Sequence variants of a minibinder against Ignicoccus hospitalis cytidylate kinase

A methionine on the C-terminal helix of cytidylate kinase from Ignicoccus hospitalis marks the site addressed by this 68-residue minibinder. All structures and binding effects described here are predicted by computation, and none is measured experimentally.

Target: MTVVVISGPPGSGKSTVAKKLASELGLRFVSAGSVFRKLAEEIGVSLLELNEMALKDPEIDLRIDRMVLEEARRGNVVIEAHLGGWVAAPYADVNVYLTAPLEERAKRIARRDGISYEEALEEILSREEVQWIRFRKLYGFDVASLEIFDLVVNTALMGPEAVVETIKRMLL

Starting binder: MKIRINHLRLGETVATIIIEGKTLTYVDKDGNVVFVAKNLTPEEIEEIVEVARDFYAEDGPVELEVEN

This is the structural model for those sequences.
């Protein structure tokens, strides 16, 4: 039973690493986005409606966290989520945090989404503040601490192939 | 403990690995922390060091210099 949790802010490269790792190890791949879409389908709302509900109702975030935890309990999975490593830490064989300097992350998002650097920067800062407020409210601690992670990587300095290989060596 | 990865043809240190207990910190030639790995077994530390050595050895021989 193998569980790897890959966390990180927008533009950190976590989806690339998680998909590559899951493929190379023959593991299931579960993303926070896929869990969010699954919840929207289950309760019969659009993704936009669910996003609005989540801003007003902390129970939406708790349901997402429970769904992520259930996937971790099933095992043989790579879970990719912004803050998933704090939620799923008890089940992770390797708990990974991927980050990069804010400017690099904004450039990556601007390229990916076809928006300006300034728009990408504003989106990043807005999303991180919302998630930070959620975690303080739900768990009562500051997410600036990375102590719970087994591996913390600056992906501006280390490519996805090297990250995947390092994770594999930590699973031996 | 510090392990310097010295590239013999280039005549320079290309990376430094710092091991403190079960924690490994990887620093590039410019002094940037590339990654930190924690809760490692001795075997995992050896594997990670080997991956780092092999990466740089593609361009010529490297030597691992251990500092006490």
């Amino acid at each position: 039973m193998t569980v790897v949790v890959i966390s990180g802010p927008p533009g950190s490269g976590k989806s690339t690493v998680a998909k590559k790792l899951a493929s190379e190890l023959g593991l299931r791949f579960v993303s926070a986005g896929s869990v969010f879409r699954k919840l929207a389908e289950e309760i019969g709302v659009s993704l936009l409606e669910l996003n609005e509900m989540a801003l007003k109702d902390p129970e939406i975030d708790l349901r997402i966290d429970r769904m992520v935890l259930e996937e971790a309990r099933r095992g043989n999975v790579v879970i990719e989520a912004h803050l998933g490593g704090w939620v799923a830490a008890p089940y992770a064989d390797v708990n990974v945090y991927l980050t990069a300097p804010l400017e690099e992350r904004a450039k990556r998002i601007a390229r990916r989404d076809g928006i300006s650097y300034e728009e990408a920067l504003e989106e990043i800062l807005s999303r991180e503040e919302v998630q930070w407020i959620r975690f303080r409210k739900l768990y009562g601690f500051d997410v600036a601490s990375l102590e719970i992670f087994d591996l913390v990587v600056n992906t501006a300095l280390m490519g996805p192939e090297a990250v995947v290989e390092t994770i594999k060596r930590m699973l031996l | 403990m510090k392990i310097r990865i010295n590239h013999l043809r280039l005549g320079e240190t290309v990376a430094t690995i710092i091991i403190e207990g079960k924690t490994l910190t990887y620093v590039d030639k410019d002094g940037n922390v590339v990654f930190v790995a924690k809760n490692l077994t001795p075997e995992e530390i050896e594997e990670i060091v080997e991956v780092a050595r092999d990466f740089y050895a593609e361009d010529g021989p490297v030597e691992l210099e251990v500092e006490n």

In the starting design, binder residues A37, L40 and E44 surround that methionine, M170. The binder's fourth strand pairs with the target strand carrying V152 and N154, while its first helix meets target E165 and R169. Throughout, residues numbered above 100 belong to the target and the rest to the binder.

With V36Y + E47W, predicted affinity is far lower than for the starting design. Originally, V36 makes a backbone hydrogen bond with V152, while E47 forms a salt bridge with R169 and touches L172. The mutant has no reliable modelled placement, and the effects of the two aromatic side chains cannot be separated.

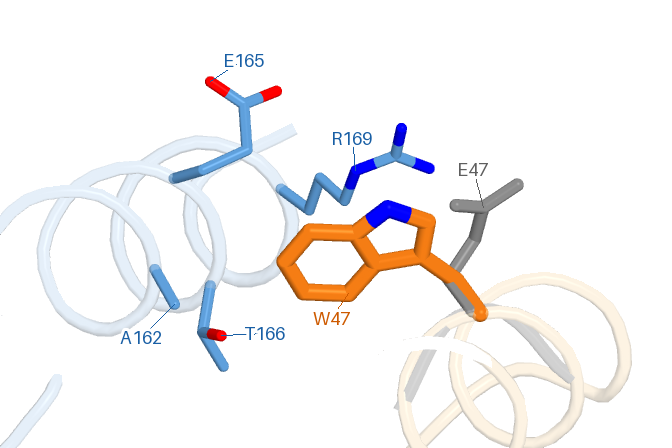
E47W near target E165, T166 and R169, with the old binder overlaid on the new pose, the old side chain gray, the new one orange and target residues blue. These views use one predicted model apiece and draw its polar contacts as dashes; the text counts only contacts that most of the models share.

N32D + K38M leaves predicted affinity about the same, so the starting design stays. D32 only grazes L157, against which N32 rests. M38 loses lysine's hydrogen bond to the E147 backbone but keeps its backbone bond with D150 and packs against that residue, which may compensate.

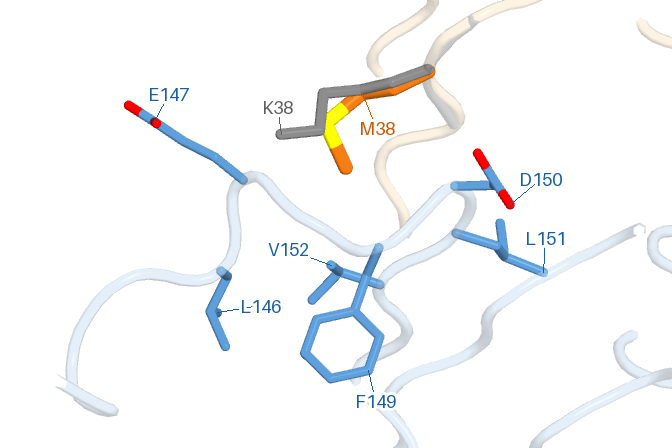
K38M beside target E147, F149 and D150.

For D28I + E44L, predicted affinity is much lower. Beforehand, D28 in the third strand scarcely reaches L157 and E44 lies against M170. Afterwards the binder cannot be placed with confidence, and the contacts do not reveal why.

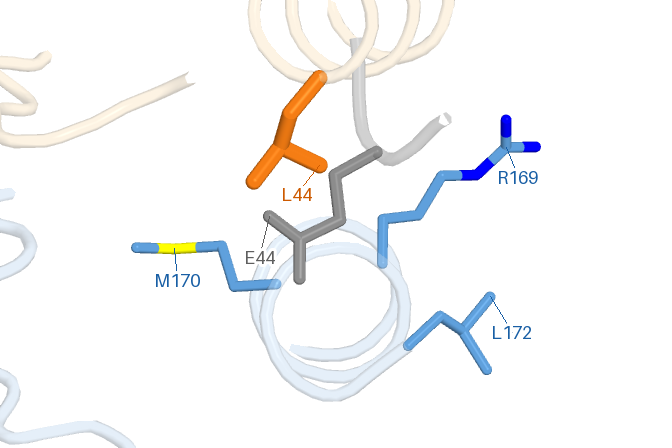
E44L with target R169, M170 and L172.

V36I + E44W gives lower predicted affinity. I36 keeps the V152 backbone bond and reaches F141, while W44 stays against M170 and adds a hydrogen bond to its backbone. However, A37 and L40 leave M170, and N39 loses its hydrogen bond to D150. The larger side chains may make their contacts at their neighbours' expense.

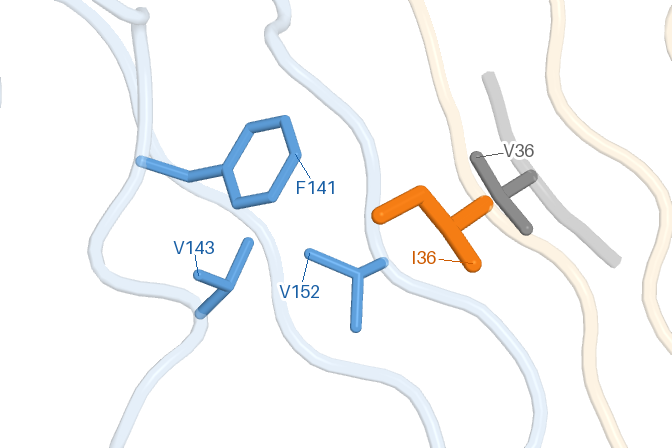
V36I among target F141, V143 and V152.

The N32F + E44Y mutant has lower predicted affinity than the starting design. Despite its size, F32 makes less contact with L157 than asparagine does. Y44 lies against T166 and R169 instead of M170, the N39 bond to D150 disappears, and E47 stops packing against R169 and L172. Either change could be responsible.

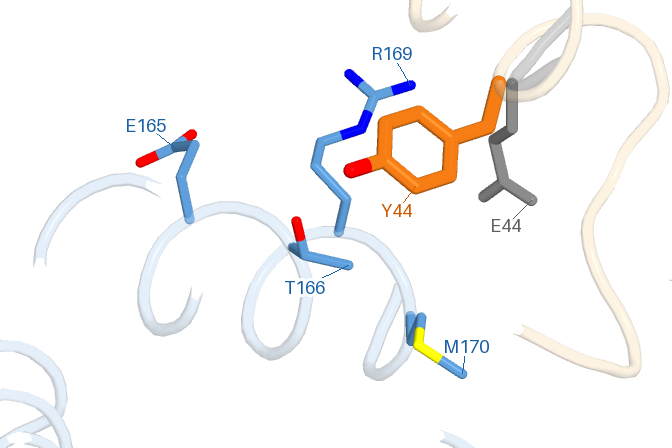
E44Y near target T166, R169 and M170, with the old binder overlaid on the new pose.

With A52I, predicted affinity is far higher, and this mutant becomes the best design so far. Neither alanine nor isoleucine at this position in the first helix touches the target steadily, so contacts do not explain the gain. The larger hydrophobic side chain may improve the binder's internal packing and steady the helix.

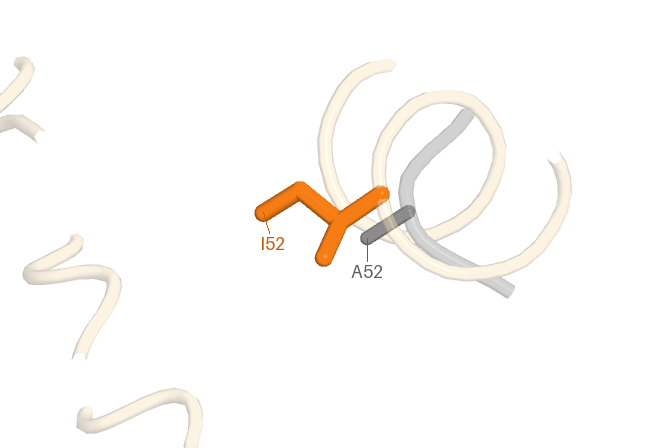
A52I, with no target residue close enough to be drawn.

Adding A37R + V51H to that design makes predicted affinity far lower. A37 had rested on M170, and V51 on E165 and R169, but the mutant has no dependable pose. Larger, more polar side chains plausibly fit poorly against the target helix, although neither change is tested alone.

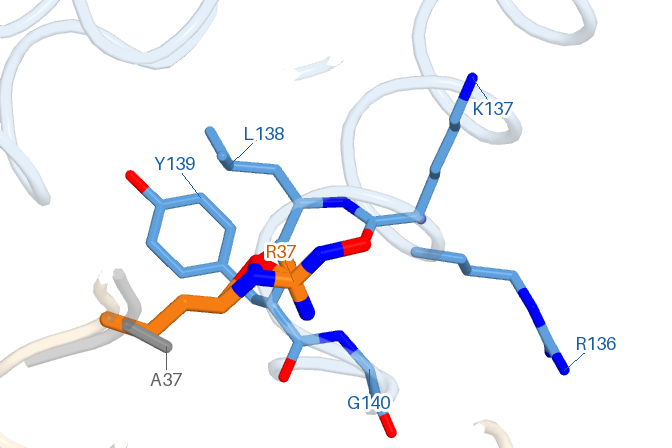
A37R near target R136, K137 and Y139, with the old binder overlaid on the new pose.

L40I lowers predicted affinity relative to the best design so far. Both side chains reach M170 from the loop before the first helix, so the contacts offer no explanation. Isoleucine branches closer to the backbone and may suit this space less well.

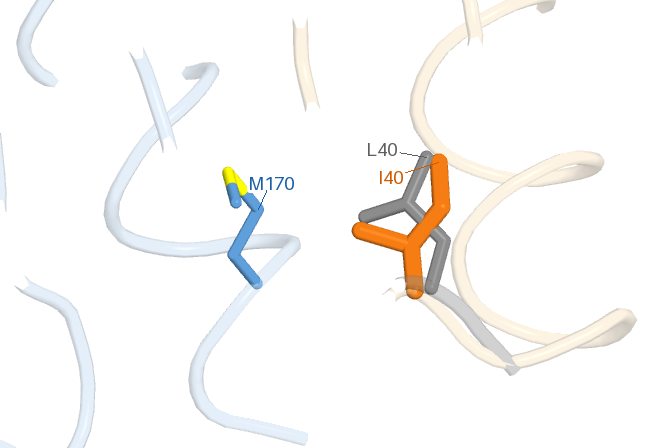
L40I next to target M170.

For V33Q + A37F, predicted affinity is much lower. V33 only brushes N154 and L157, whereas A37 sits against M170, and the mutant's placement is uncertain. Both mutants that enlarge A37 fare badly, suggesting limited room there, though each carries a second change.

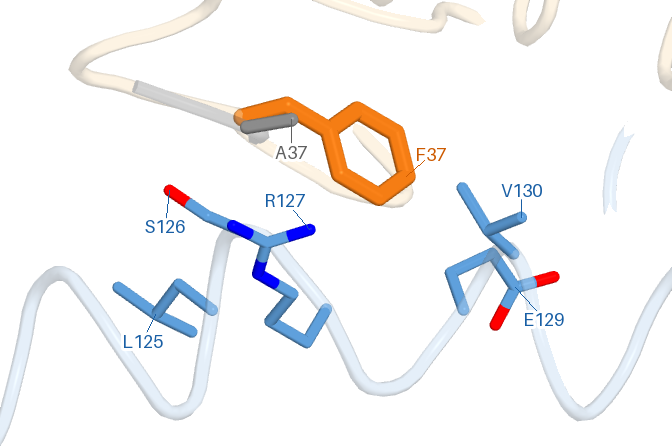
A37F near target S126, E129 and V130, with the old binder overlaid on the new pose.

V36A + E44V yields higher predicted affinity, and both changes join A52I in the best design so far. A36 retains the backbone bond with V152, V44 takes over glutamate's contact with M170, and K38 now packs against D150. A compact hydrophobic side chain may suit the nonpolar methionine better than a charged or aromatic one.

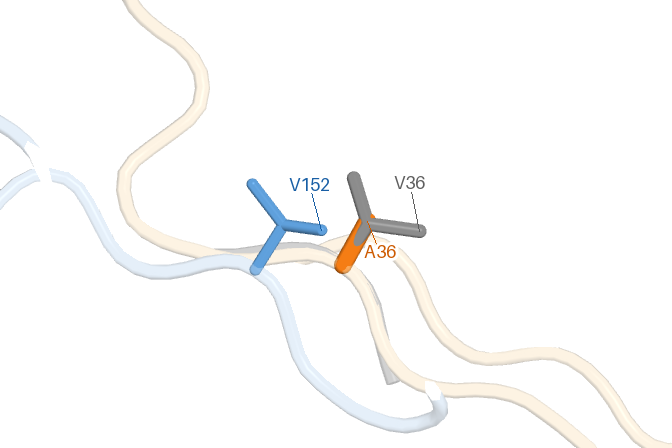
V36A beside target V152.

With V34W + F35E, predicted affinity is far lower. V34 had bonded to N154 through the backbone and touched L157 and M158, while F35 covered L151, V153, M158 and T166. No trustworthy pose emerges for the mutant. A charge on this largely hydrophobic patch, crowding by tryptophan, or both could disrupt strand pairing.

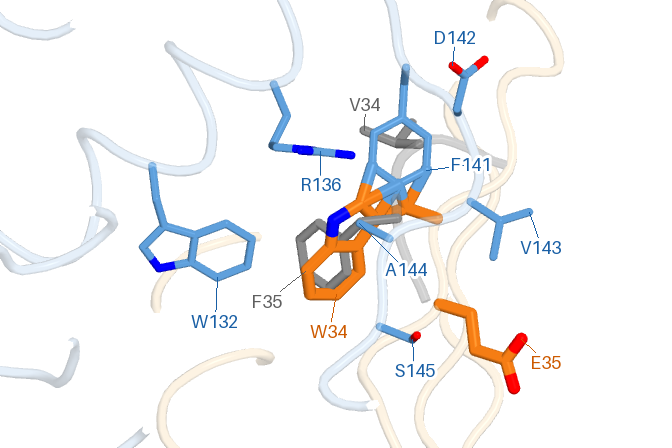
V34W + F35E near target W132, F141 and V143, with the old binder overlaid on the new pose.

The reversion A36V leaves predicted affinity essentially unchanged, and A36 is retained. The V152 backbone bond persists, although K38 no longer packs against D150. Since valine and alanine perform alike here, the gain from V36A + E44V most likely comes from E44V.

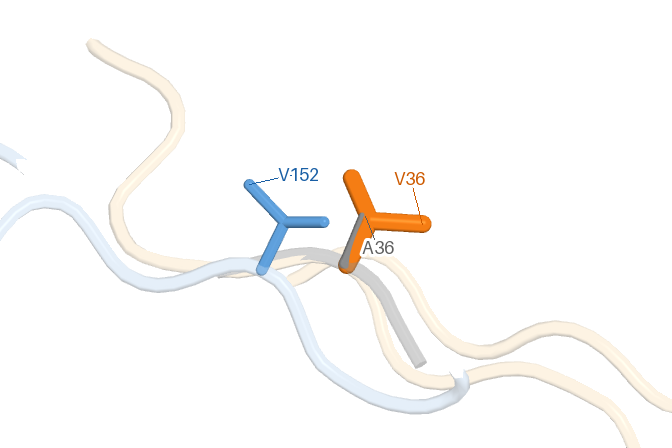
A36V beside target V152.

A36E has about the same predicted affinity as the best design so far and is not kept. The V152 bond again survives, while packing of K38 against D150 and of V51 against E165 is lost. Position 36 appears to contribute mainly through its backbone, though this does not establish that isoleucine or tyrosine is harmless.

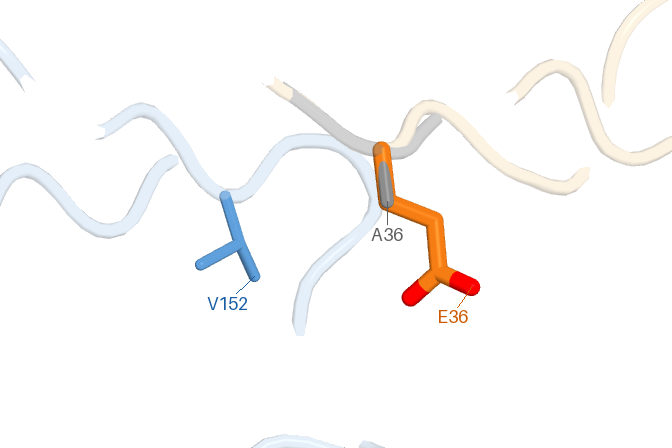
A36E beside target V152.

D28W + K38I results in much lower predicted affinity. D28 had only marginal contact with L157, whereas K38 had a salt bridge with E147 and hydrogen bonds to the E147 and D150 backbones. The mutant cannot be positioned reliably. Because methionine is tolerated at 38 and both mutants replacing D28 fare badly, D28 may support the binder's fold, but neither change is isolated.

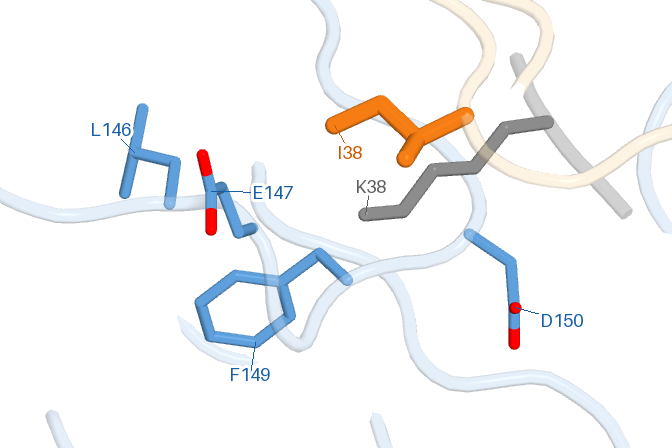
K38I with target L146, E147, F149 and D150.

For F35A + E47G, predicted affinity is higher, and both changes are carried forward. A35 keeps only V153 from phenylalanine's broad patch. G47 gives up the R169 salt bridge and the packing against R169 and L172, but its backbone still hydrogen-bonds to R169. Meanwhile, V44 gains contact with R169 and V51 with A162. Smaller side chains may let the helices settle together, though neither change can be credited alone.

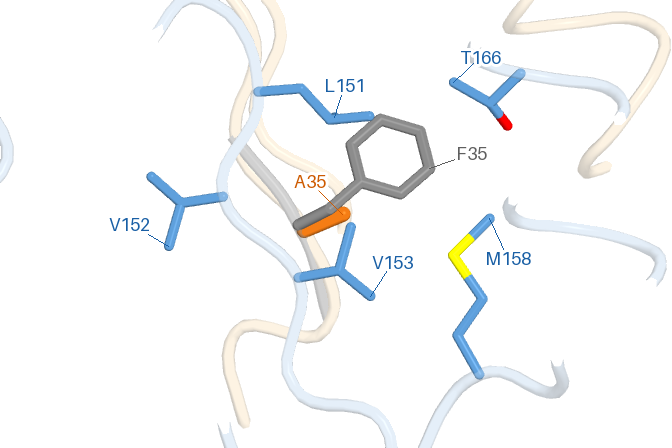
F35A facing target L151, V153, M158 and T166.

K38F makes no appreciable difference to predicted affinity and is not adopted. F38 preserves the backbone bond with D150 but loses the hydrogen bond to E147. Contacts of L40 with M170, V44 with R169 and V51 with A162 also lapse, suggesting that these are not decisive.

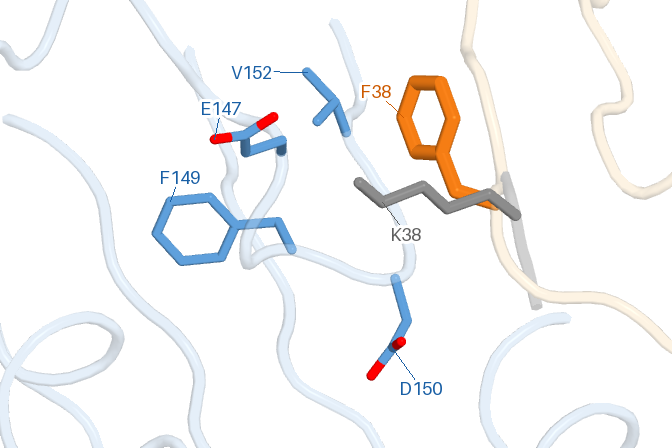
K38F with target E147, F149, D150 and V152.

The best design overall carries F35A + V36A + E44V + E47G + A52I. Its predicted affinity is far higher than that of the starting design, and its interface is modelled with confidence.

Final binder: MKIRINHLRLGETVATIIIEGKTLTYVDKDGNVVAAAKNLTPEVIEGIVEVIRDFYAEDGPVELEVEN

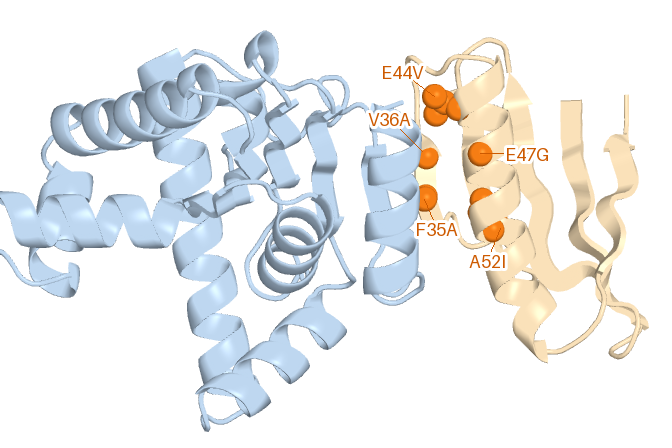
The final complex, with the target pale blue, the binder pale orange and side chains that differ from the start shown as orange spheres.

Against this target, the predictions favor a binder strand whose backbone at positions 34, 36 and 38 pairs with target N154, V152 and D150. Position 36 accepts alanine, valine or glutamate, and position 38 accepts lysine, methionine or phenylalanine. Alongside, V34 supplies a modest hydrophobic side chain for L157 and M158, and the polar N39 hydrogen-bonds to D150.

Around target M170, the favored side chains are aliphatic: A37, L40, V44 and I48, with leucine preferred to isoleucine at 40. V51 continues this surface along the target helix, and R169 is met by the G47 backbone and a salt bridge from E50. Small residues at 35 and 47 are favored as a pair, and isoleucine at 52 brings a large predicted gain without steady target contact. The predictions argue against aromatic residues at 44, bulk at 37, tryptophan at 34 combined with glutamate at 35, and replacement of D28, although each of these cautions rests on mutants with two changes.